Mutating a minibinder against an Lrp/AsnC family transcriptional regulator

The surface this binder covers is formed mainly by a helix and a neighboring strand of an Lrp/AsnC family transcriptional regulator from Rhodospirillaceae. Both mix hydrophobic and charged side chains, and the strand also offers backbone groups for hydrogen bonding. All structures and binding outcomes here are computed predictions, not measurements.

Target sequence: MKTNGVKLDERDLRIIEILQREGRLSKSELARRVHLSSTPCWERLRHLEDAGIIEGYEARVSLKAFGPLTQVVVTVELESHLPADFARFERAIQDHPEIHECDSLGGGIDYILKVLARDLESYQAFMDQLLSAGLGIRRYFTYVVTKPVKRSPPPVTRLTGPEGRKISP

Starting binder sequence: SRLIEILRRMADTGKGEVIMPPEAYEYITPEDWREYRRLHRRAQATDDKEEFKRINNQMVAVIERALERQ

In silico complex, binder last:
């Protein structure tokens, strides 16, 4: 994504807001909802995609439908904090589908992972594999997700100002 | 038991905190939960690998006590 800021008008924000909730909405129905004809709506959508503001589309999947699974949040501390240490860890985790989310953190914790496992035994086997891979893990803490309380689209349209203003902190 | 063996192996790494297994949730008393949370806070505070291992083994003991009530 470019760092030069992208102007978003009211209709662009509305398109984003709708698609965050209804990603399979037809292009014609999207145009109707934002009060545009098809061509201008499609042009705006393409621009949002080409600019990297819309990064992609994905289905939200009910984990409950796949039987009992163990969801965990893991915090990781590395032994060393050189750029090469971070790069090594970050490359290695790409090969582990059990880790479906990883963020680098500022402060006393280096990474937070979201891990999905069939059960405790399989989770332990997975962590043993990571520990044996020489990734410089000093220690980690595991927090079992007992229930999902809230999962909603990021409120990006609420955080942006009036038409034409840059997205900023 | 097999579950306790798994947890002790986790503790023996000296790197990862053991997990409260779902199998124990029904048998954990409020007092057990307070002790477990106290142990968790101690594990977060220590930089000593051997102390971290000792704390994790104490956590396993809390879990084992709970499962014995089954």
């Amino acid at each position: 994504m470019k760092t030069n800021g992208v102007k978003l008008d009211e209709r662009d924000l509305r398109i984003i807001e709708i698609l965050q909730r209804e990603g399979r909405l037809s292009k014609s129905e999207l145009a109707r909802r934002v009060h545009l004809s098809s061509t201008p709506c499609w042009e705006r959508l393409r621009h949002l995609e080409d600019a990297g503001i819309i990064e992609g589309y994905e289905a939200r999947v009910s984990l409950k439908a796949f039987g009992p699974l163990t969801q965990v949040v893991v915090t990781v501390e590395l032994e060393s904090h050189l750029p090469a240490d971070f790069a090594r860890f970050e490359r290695a985790i790409q090969d582990h589908p059990e880790i479906h989310e990883c963020d680098s953190l500022g402060g006393g914790i280096d990474y937070i992972l979201k891990v999905l496992a069939r059960d405790l035994e399989s989770y332990q086997a997975f962590m043993d594999q990571l520990l044996s891979a020489g990734l410089g893990i000093r220690r980690y803490f595991t927090y079992v997700v007992t229930k999902p309380v809230k999962r909603s689209p990021p409120p990006v349209t609420r955080l942006t100002g009036p038409e034409g203003r840059k997205i900023s902190p | 038991s097999r579950l306790i063996e798994i947890l002790r192996r986790m503790a023996d790494t000296g790197k990862g905190e053991v997990i409260m297994p779902p199998e124990a949730y029904e048998y954990i008393t409020p007092e057990d939960w307070r002790e477990y949370r106290r142990l968790h806070r101690r594990a977060q505070a220590t930089d000593d690998k051997e102390e971290f291992k000792r704390i994790n083994n104490q956590m396993v003991a809390v879990i084992e006590r709970a499962l014995e009530r089954q």

The binder has 70 residues, and every target residue named here has a higher number. At the start, the binder's first helix lies against the target helix, with Met10 touching Leu120 and Gln124. A loop carrying Lys15, Glu17 and Ile19 follows the target strand, while residues between His40 and Phe52 meet the target's Arg138, Arg139, Phe141 and Tyr143. Each candidate is made from, and compared with, the current lead, which is initially this starting design.

What does Arg2His + Met20Ser do?

Result: Predicted affinity falls. In the current lead, Arg2 forms a salt bridge with the target's Glu121 and Met20 grazes Val144. The candidate cannot be placed reliably on the target. A shorter, mostly neutral histidine would probably weaken the salt bridge, but either mutation could be responsible.

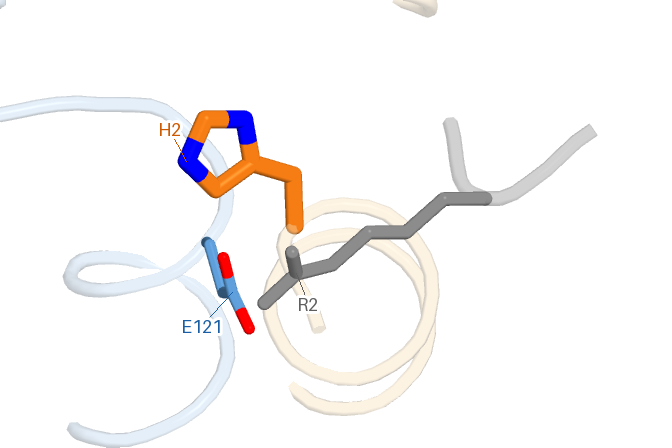
Arg2His laid onto the earlier design's pose beside Glu121, with the old side chain gray, the new one orange and the target's residues blue. Only one of the repeated predictions is pictured each time, with dashes for its possible hydrogen bonds; some don't hold up in repeat predictions, and the text doesn't count them.

How does Ile6Val + Ala43Ser fare?

Result: The pair is predicted to be neutral and is not kept. The smaller Val6 still touches the target's Glu121 but no longer Gln124. Position 43 hydrogen-bonds to Arg139 through its backbone, which serine does just as alanine did.

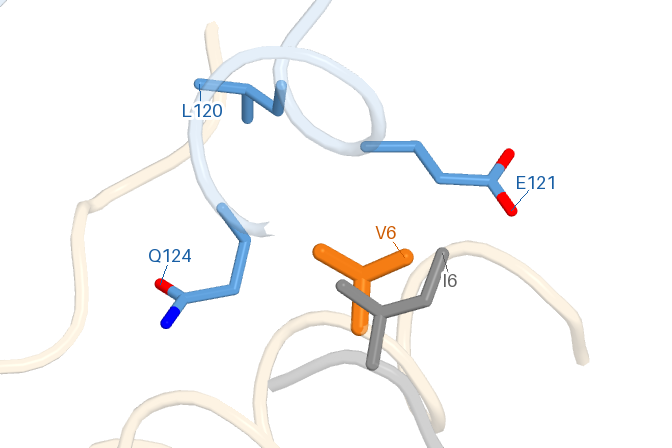
Ile6Val beside target residues Leu120, Glu121 and Gln124.

What follows from Ile19Leu + Phe52Met?

Result: This candidate is predicted to bind more weakly. Ile19 rests against the target's Leu120, Tyr123 and Thr142, and Phe52 against Phe141. Both replacements are hydrophobic, yet no dependable binding arrangement emerges, suggesting that shape matters at one or both sites.

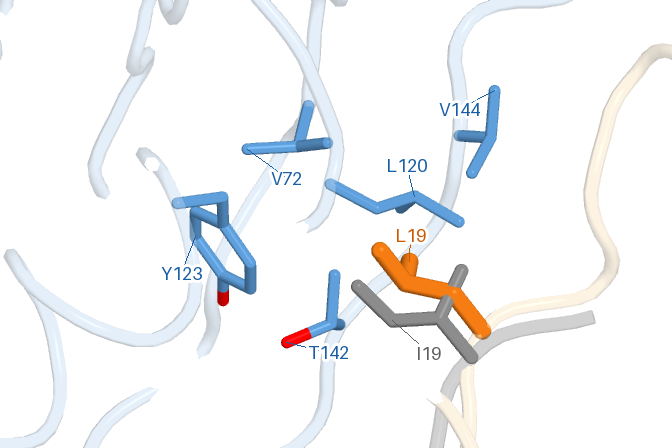
Ile19Leu among target residues Val72, Leu120, Tyr123, Thr142 and Val144.

What about Ile19Asn alone?

Result: The mutation is predicted to be deleterious. It puts a polar amide where isoleucine met the target's Leu120 and Tyr123, and the binder's placement becomes uncertain. This largely nonpolar patch probably cannot repay the cost of stripping water from an amide.

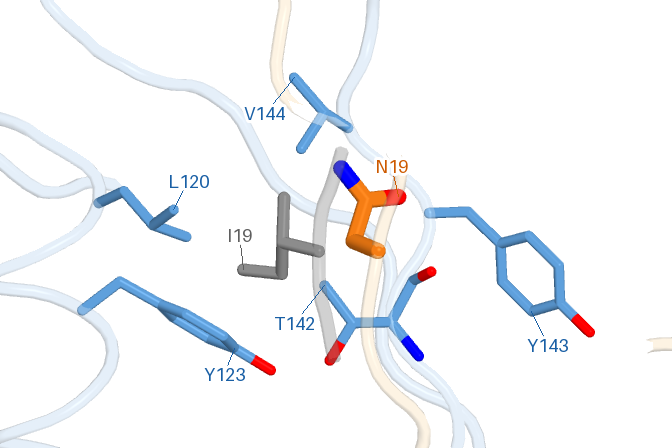
Ile19Asn near target residues Leu120, Tyr123 and Thr142.

Does His40Leu make a difference?

Result: Predicted affinity holds about level, so His40 stays. Leucine trades contact with the target's Tyr143 for Phe141. Elsewhere, the binder's Lys15 gains packing against Tyr140, while Glu17 loses its backbone bond to Tyr140 but touches Thr142 and bonds to its backbone. These exchanges may simply cancel.

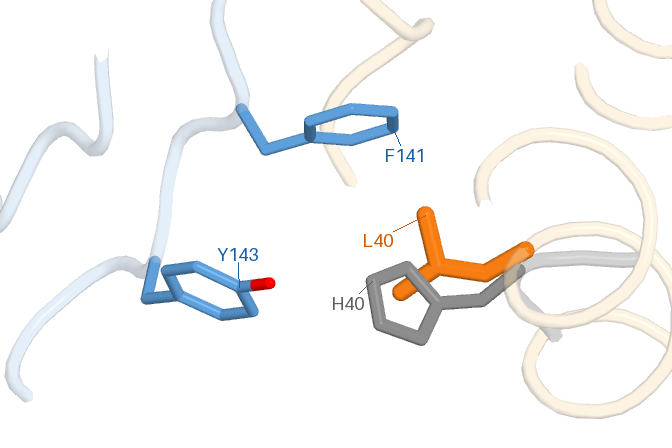
His40Leu with target residues Phe141 and Tyr143.

How does Ile19Lys + Tyr25Phe compare?

Result: Weaker binding is predicted, with no trustworthy model of the complex. Tyr25 only brushes the target's Val144 and Thr146, whereas lysine brings a charge to the hydrophobic site of Ile19. That makes lysine the likelier cause, although the pair does not isolate it.

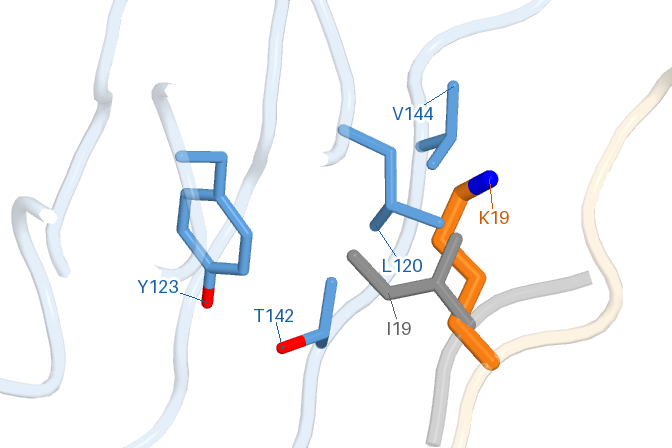
Ile19Lys near target residues Leu120, Tyr123, Thr142 and Val144.

What happens with Arg2Leu + Leu7Trp?

Result: Predicted affinity drops, and the binding geometry is unresolved. Leucine cannot form Arg2's salt bridge to the target's Glu121, and tryptophan adds bulk where Leu7 just reached Leu120. Lost charge pairing, crowding or both could explain the drop.

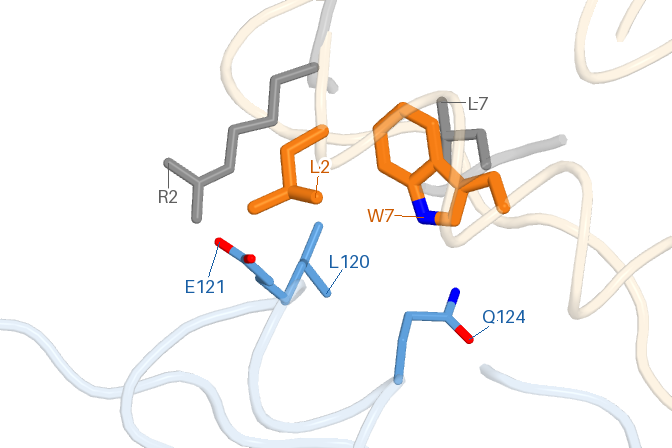
Arg2Leu + Leu7Trp beside target residues Leu120, Glu121 and Gln124.

What is the effect of Arg9Leu + Ile19Ser?

Result: The pair is predicted to be deleterious. It removes the arginine that pairs with the target's Asp128 and leaves a small polar group at position 19. The new contacts are uncertain, but serine is probably a poor cover for the patch around Leu120.

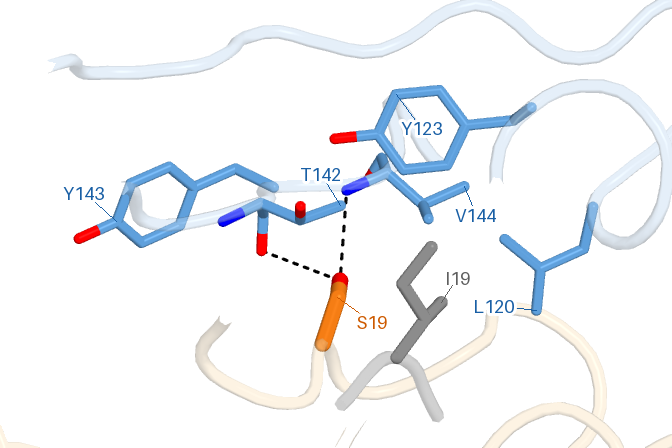
Ile19Ser near target residues Leu120, Tyr123 and Thr142.

How does Lys15Ile + Gln70Arg fare?

Result: Predicted affinity rises, and this candidate becomes the current lead. Position 15 gives up a salt bridge with the target's Glu79 and a hydrogen bond to the Ile137 backbone. It keeps its Leu131 contact and backbone bond to Tyr140, and adds packing against Arg139 and Tyr140. The binder's Leu3 and Leu7 also settle against Leu120. Position 70 makes no lasting target contact before or after, so isoleucine is the more plausible contributor.

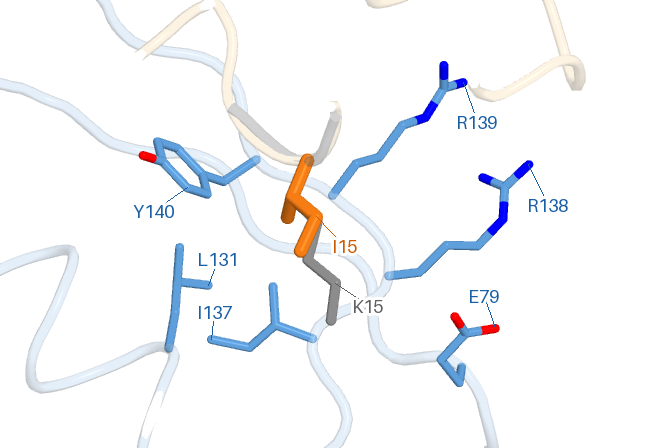
Lys15Ile among target residues Glu79, Leu131, Ile137, Arg139 and Tyr140.

What does Ile19Val + Phe52Leu do?

Result: The candidate is predicted to bind more weakly. In the current lead, Ile19 touches the target's Val72, Leu120, Tyr123 and Val144, and Phe52 lies against Arg139 and Phe141. Shrinking both side chains leaves no convincing docked arrangement, and their separate effects cannot be read from this pair.

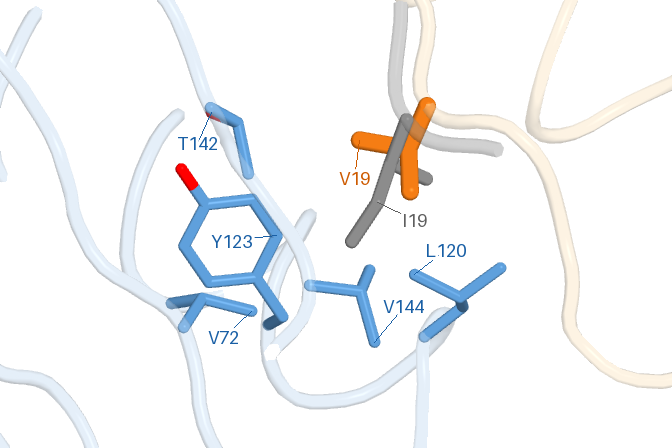
Ile19Val among target residues Val72, Leu120, Tyr123 and Val144.

What comes of Arg9Tyr + Glu17Val?

Result: Predicted affinity falls sharply. Arg9 only skims the target's Gln124 in the current lead, while Glu17 touches Phe141 and bonds through its backbone to Tyr140 and Thr142. Valine could in principle keep those bonds, and with the candidate's position uncertain, the contacts do not explain so large a loss.

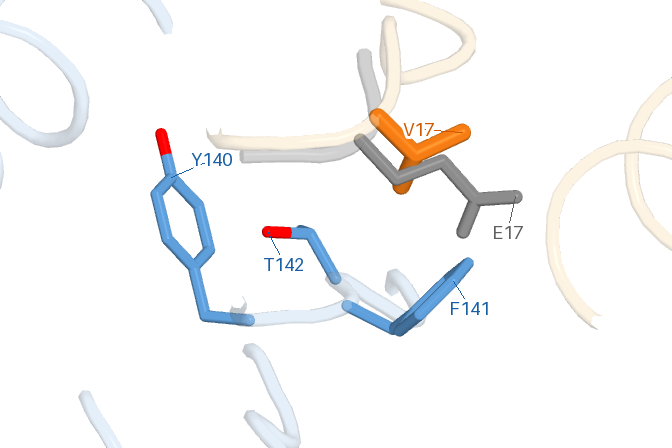
Glu17Val beside target residues Tyr140, Phe141 and Thr142.

What about Phe52Trp alone?

Result: It is predicted to be strongly deleterious, and the binder no longer docks in a well-defined way. The larger indole probably does not fit where the phenyl ring met the target's Arg139 and Phe141. Being aromatic appears not to be enough here.

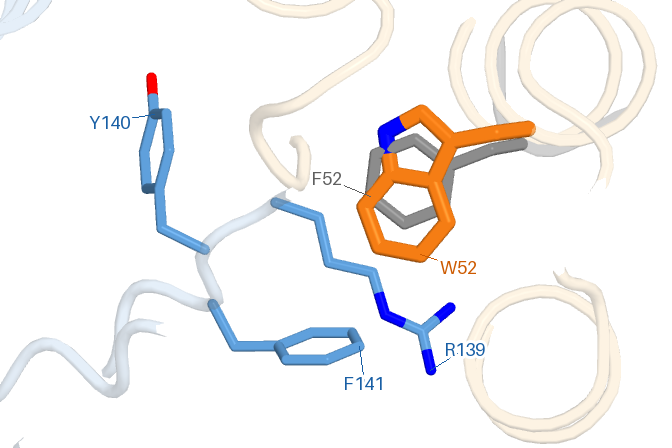
Phe52Trp beside target residues Arg139, Tyr140 and Phe141.

What happens with Ile19Val + Gln44Met?

Result: This candidate is predicted to bind more tightly, and both mutations are carried forward. Val19 keeps the target's Leu120 and Val144, gains Thr142 and loses Val72 and Tyr123, while the binder's Leu3 and Leu7 come off Leu120. Met44 retains glutamine's backbone bond to Arg139 and contact with Phe141, and its nonpolar side chain may suit that ring better. Neither mutation is isolated, but valine is evidently acceptable here, which casts suspicion on Phe52Leu in the earlier pair.

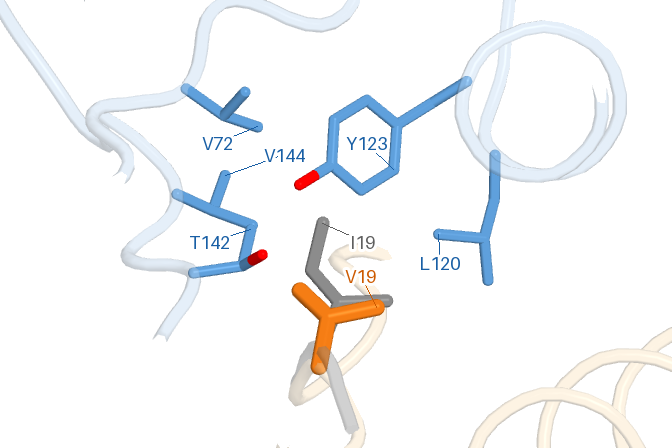
Ile19Val with target residues Val72, Leu120, Tyr123, Thr142 and Val144.

What does the reversal Ile15Lys do?

Result: Predicted affinity falls, so Ile15 stays. Lysine recovers the hydrogen bond to the target's Ile137 backbone, though not the Glu79 salt bridge, and gives up packing against Arg139 and Tyr140. This single change shows that isoleucine is preferred, probably for its fit against the strand.

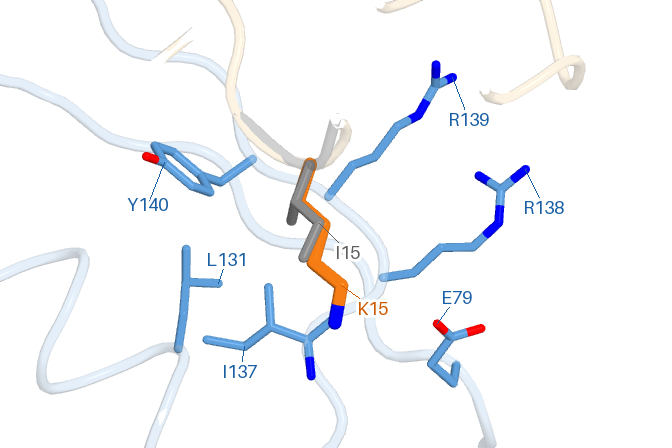
Ile15Lys among target residues Glu79, Leu131, Ile137, Arg139 and Tyr140.

How does Ile15Thr + Gly16Pro compare?

Result: Much weaker binding is predicted. The contacts do not account for it: Thr15 keeps isoleucine's partners, and Pro16 rests on the target's Tyr140, which glycine hardly reached. Proline may strain the loop, or threonine may be too polar beside Leu131.

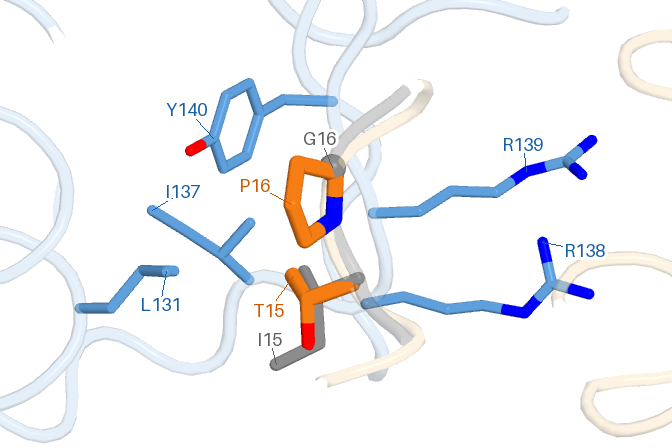
Ile15Thr + Gly16Pro near target residues Leu131, Arg139 and Tyr140.

What is the effect of Glu17Asn?

Result: The mutation is predicted to be strongly beneficial and joins the current lead. Asn17 keeps the backbone bond to the target's Tyr140 and the Phe141 contact, and adds a hydrogen bond to the Thr142 backbone. The short, neutral amide may help fasten the loop at both points at once. Elsewhere, the binder's Arg9 pairs with Asp128, Thr13 meets Leu131 and Ile15 meets Ile137, while Ile6 leaves Gln124 and Ile15 leaves Arg139.

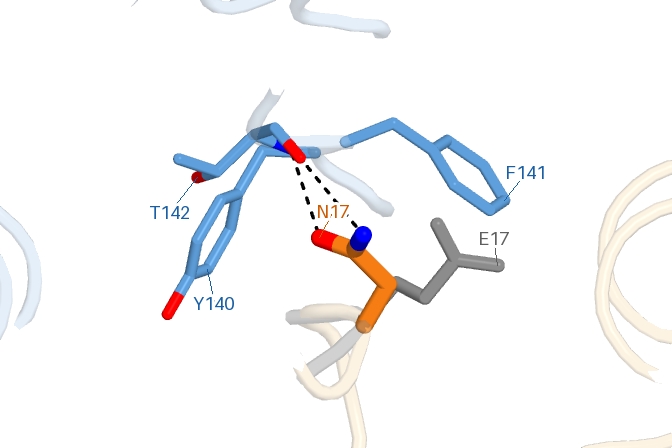
Glu17Asn beside target residues Tyr140, Phe141 and Thr142.

What follows from Ile6Thr + Lys49Arg?

Result: Predicted affinity is essentially unchanged, and neither mutation is kept. Thr6 touches the target's Glu121 as isoleucine did. Arg49 turns a glancing contact with Glu79 into a salt bridge, which may earn little because water competes for both charges.

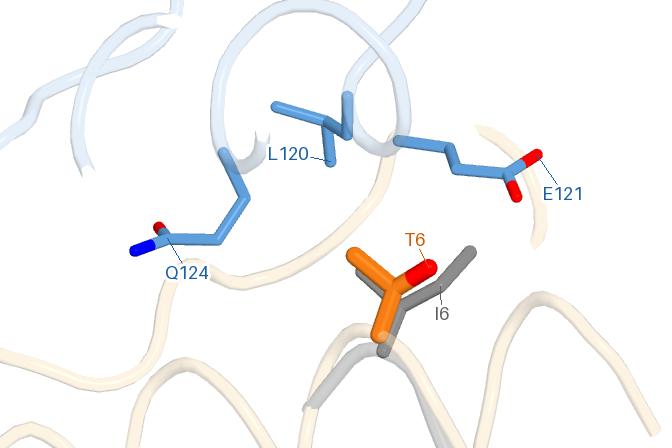
Ile6Thr beside target residues Leu120, Glu121 and Gln124.

What comes of Ile15Asp + Pro21Met?

Result: Predicted affinity falls steeply. Asp15 retains only the target's Leu131, losing Ile137, Arg138 and Tyr140, backbone bond included. The binder's Asn17 also loses its Tyr140 bond, and Arg9 and Thr13 release Asp128 and Leu131. New packing by Met21, Ile6 and Val19 around Leu120 and Val144 does not compensate. A carboxylate at position 15 plausibly pulls the loop off the strand, though Met21 may contribute.

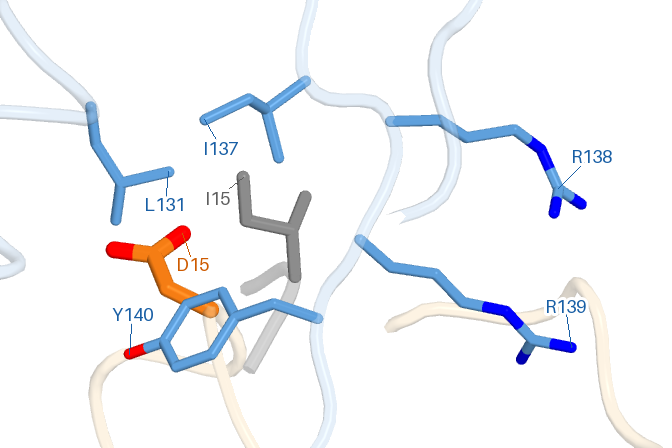
Ile15Asp among target residues Leu131, Ile137, Arg138 and Tyr140.

How does Pro30Glu + Lys49Arg fare?

Result: The pair is predicted to be neutral, and the current lead stands. Position 30 has no persistent target contact with either side chain. Arg49 again bridges to the target's Glu79, again without evident gain.

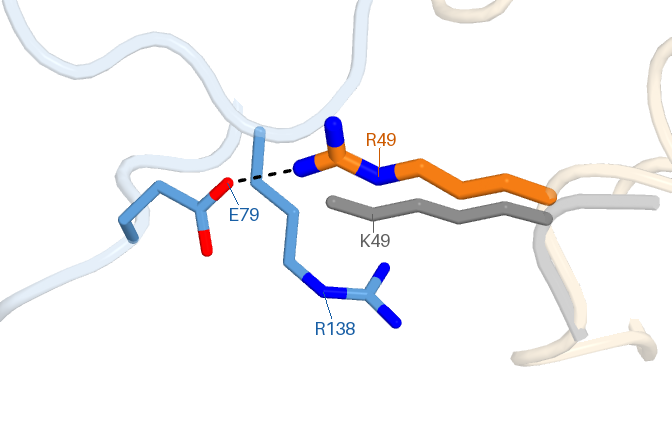
Lys49Arg with target residues Glu79 and Arg138.

The best design overall carries Lys15Ile + Glu17Asn + Ile19Val + Gln44Met + Gln70Arg. It is predicted to bind far more tightly than the starting design, and its interface is modelled with confidence.

Final binder sequence: SRLIEILRRMADTGIGNVVMPPEAYEYITPEDWREYRRLHRRAMATDDKEEFKRINNQMVAVIERALERR

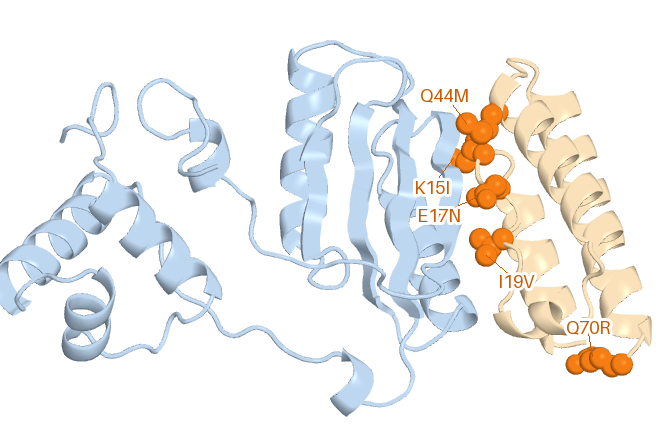
The final complex, with the target pale blue, the binder pale orange and side chains that differ from the start as orange spheres.

What does this target want from a binder? The predictions favor a loop held along the target strand, with binder positions 15 and 17 both bonded backbone to backbone with Tyr140. At 15 they favor hydrophobic isoleucine against Leu131, Ile137 and Tyr140. At 17 they strongly favor asparagine, which also bonds to the Thr142 backbone. At 19 they favor a nonpolar, beta-branched residue, isoleucine or valine, against Leu120.

Around the target's Phe141, the favored design has phenylalanine at 52, methionine at 44 and histidine at 40, where leucine does about as well. The backbones of binder residues 43, 44 and 46 hold Arg139, and Arg2, Arg9 and Asp47 pair with the target's Glu121, Asp128 and Arg138, respectively, although those salt bridges are not tested singly.

The predictions disfavor polar or charged residues at 15 and 19, and tryptophan at 52. On the less certain evidence of paired mutations, they also argue against proline at 16, leucine at 19, smaller side chains at 52 and replacing Arg2 or Arg9. Modest changes at 6 and 43, or an extra salt bridge from 49, make little difference to predicted affinity.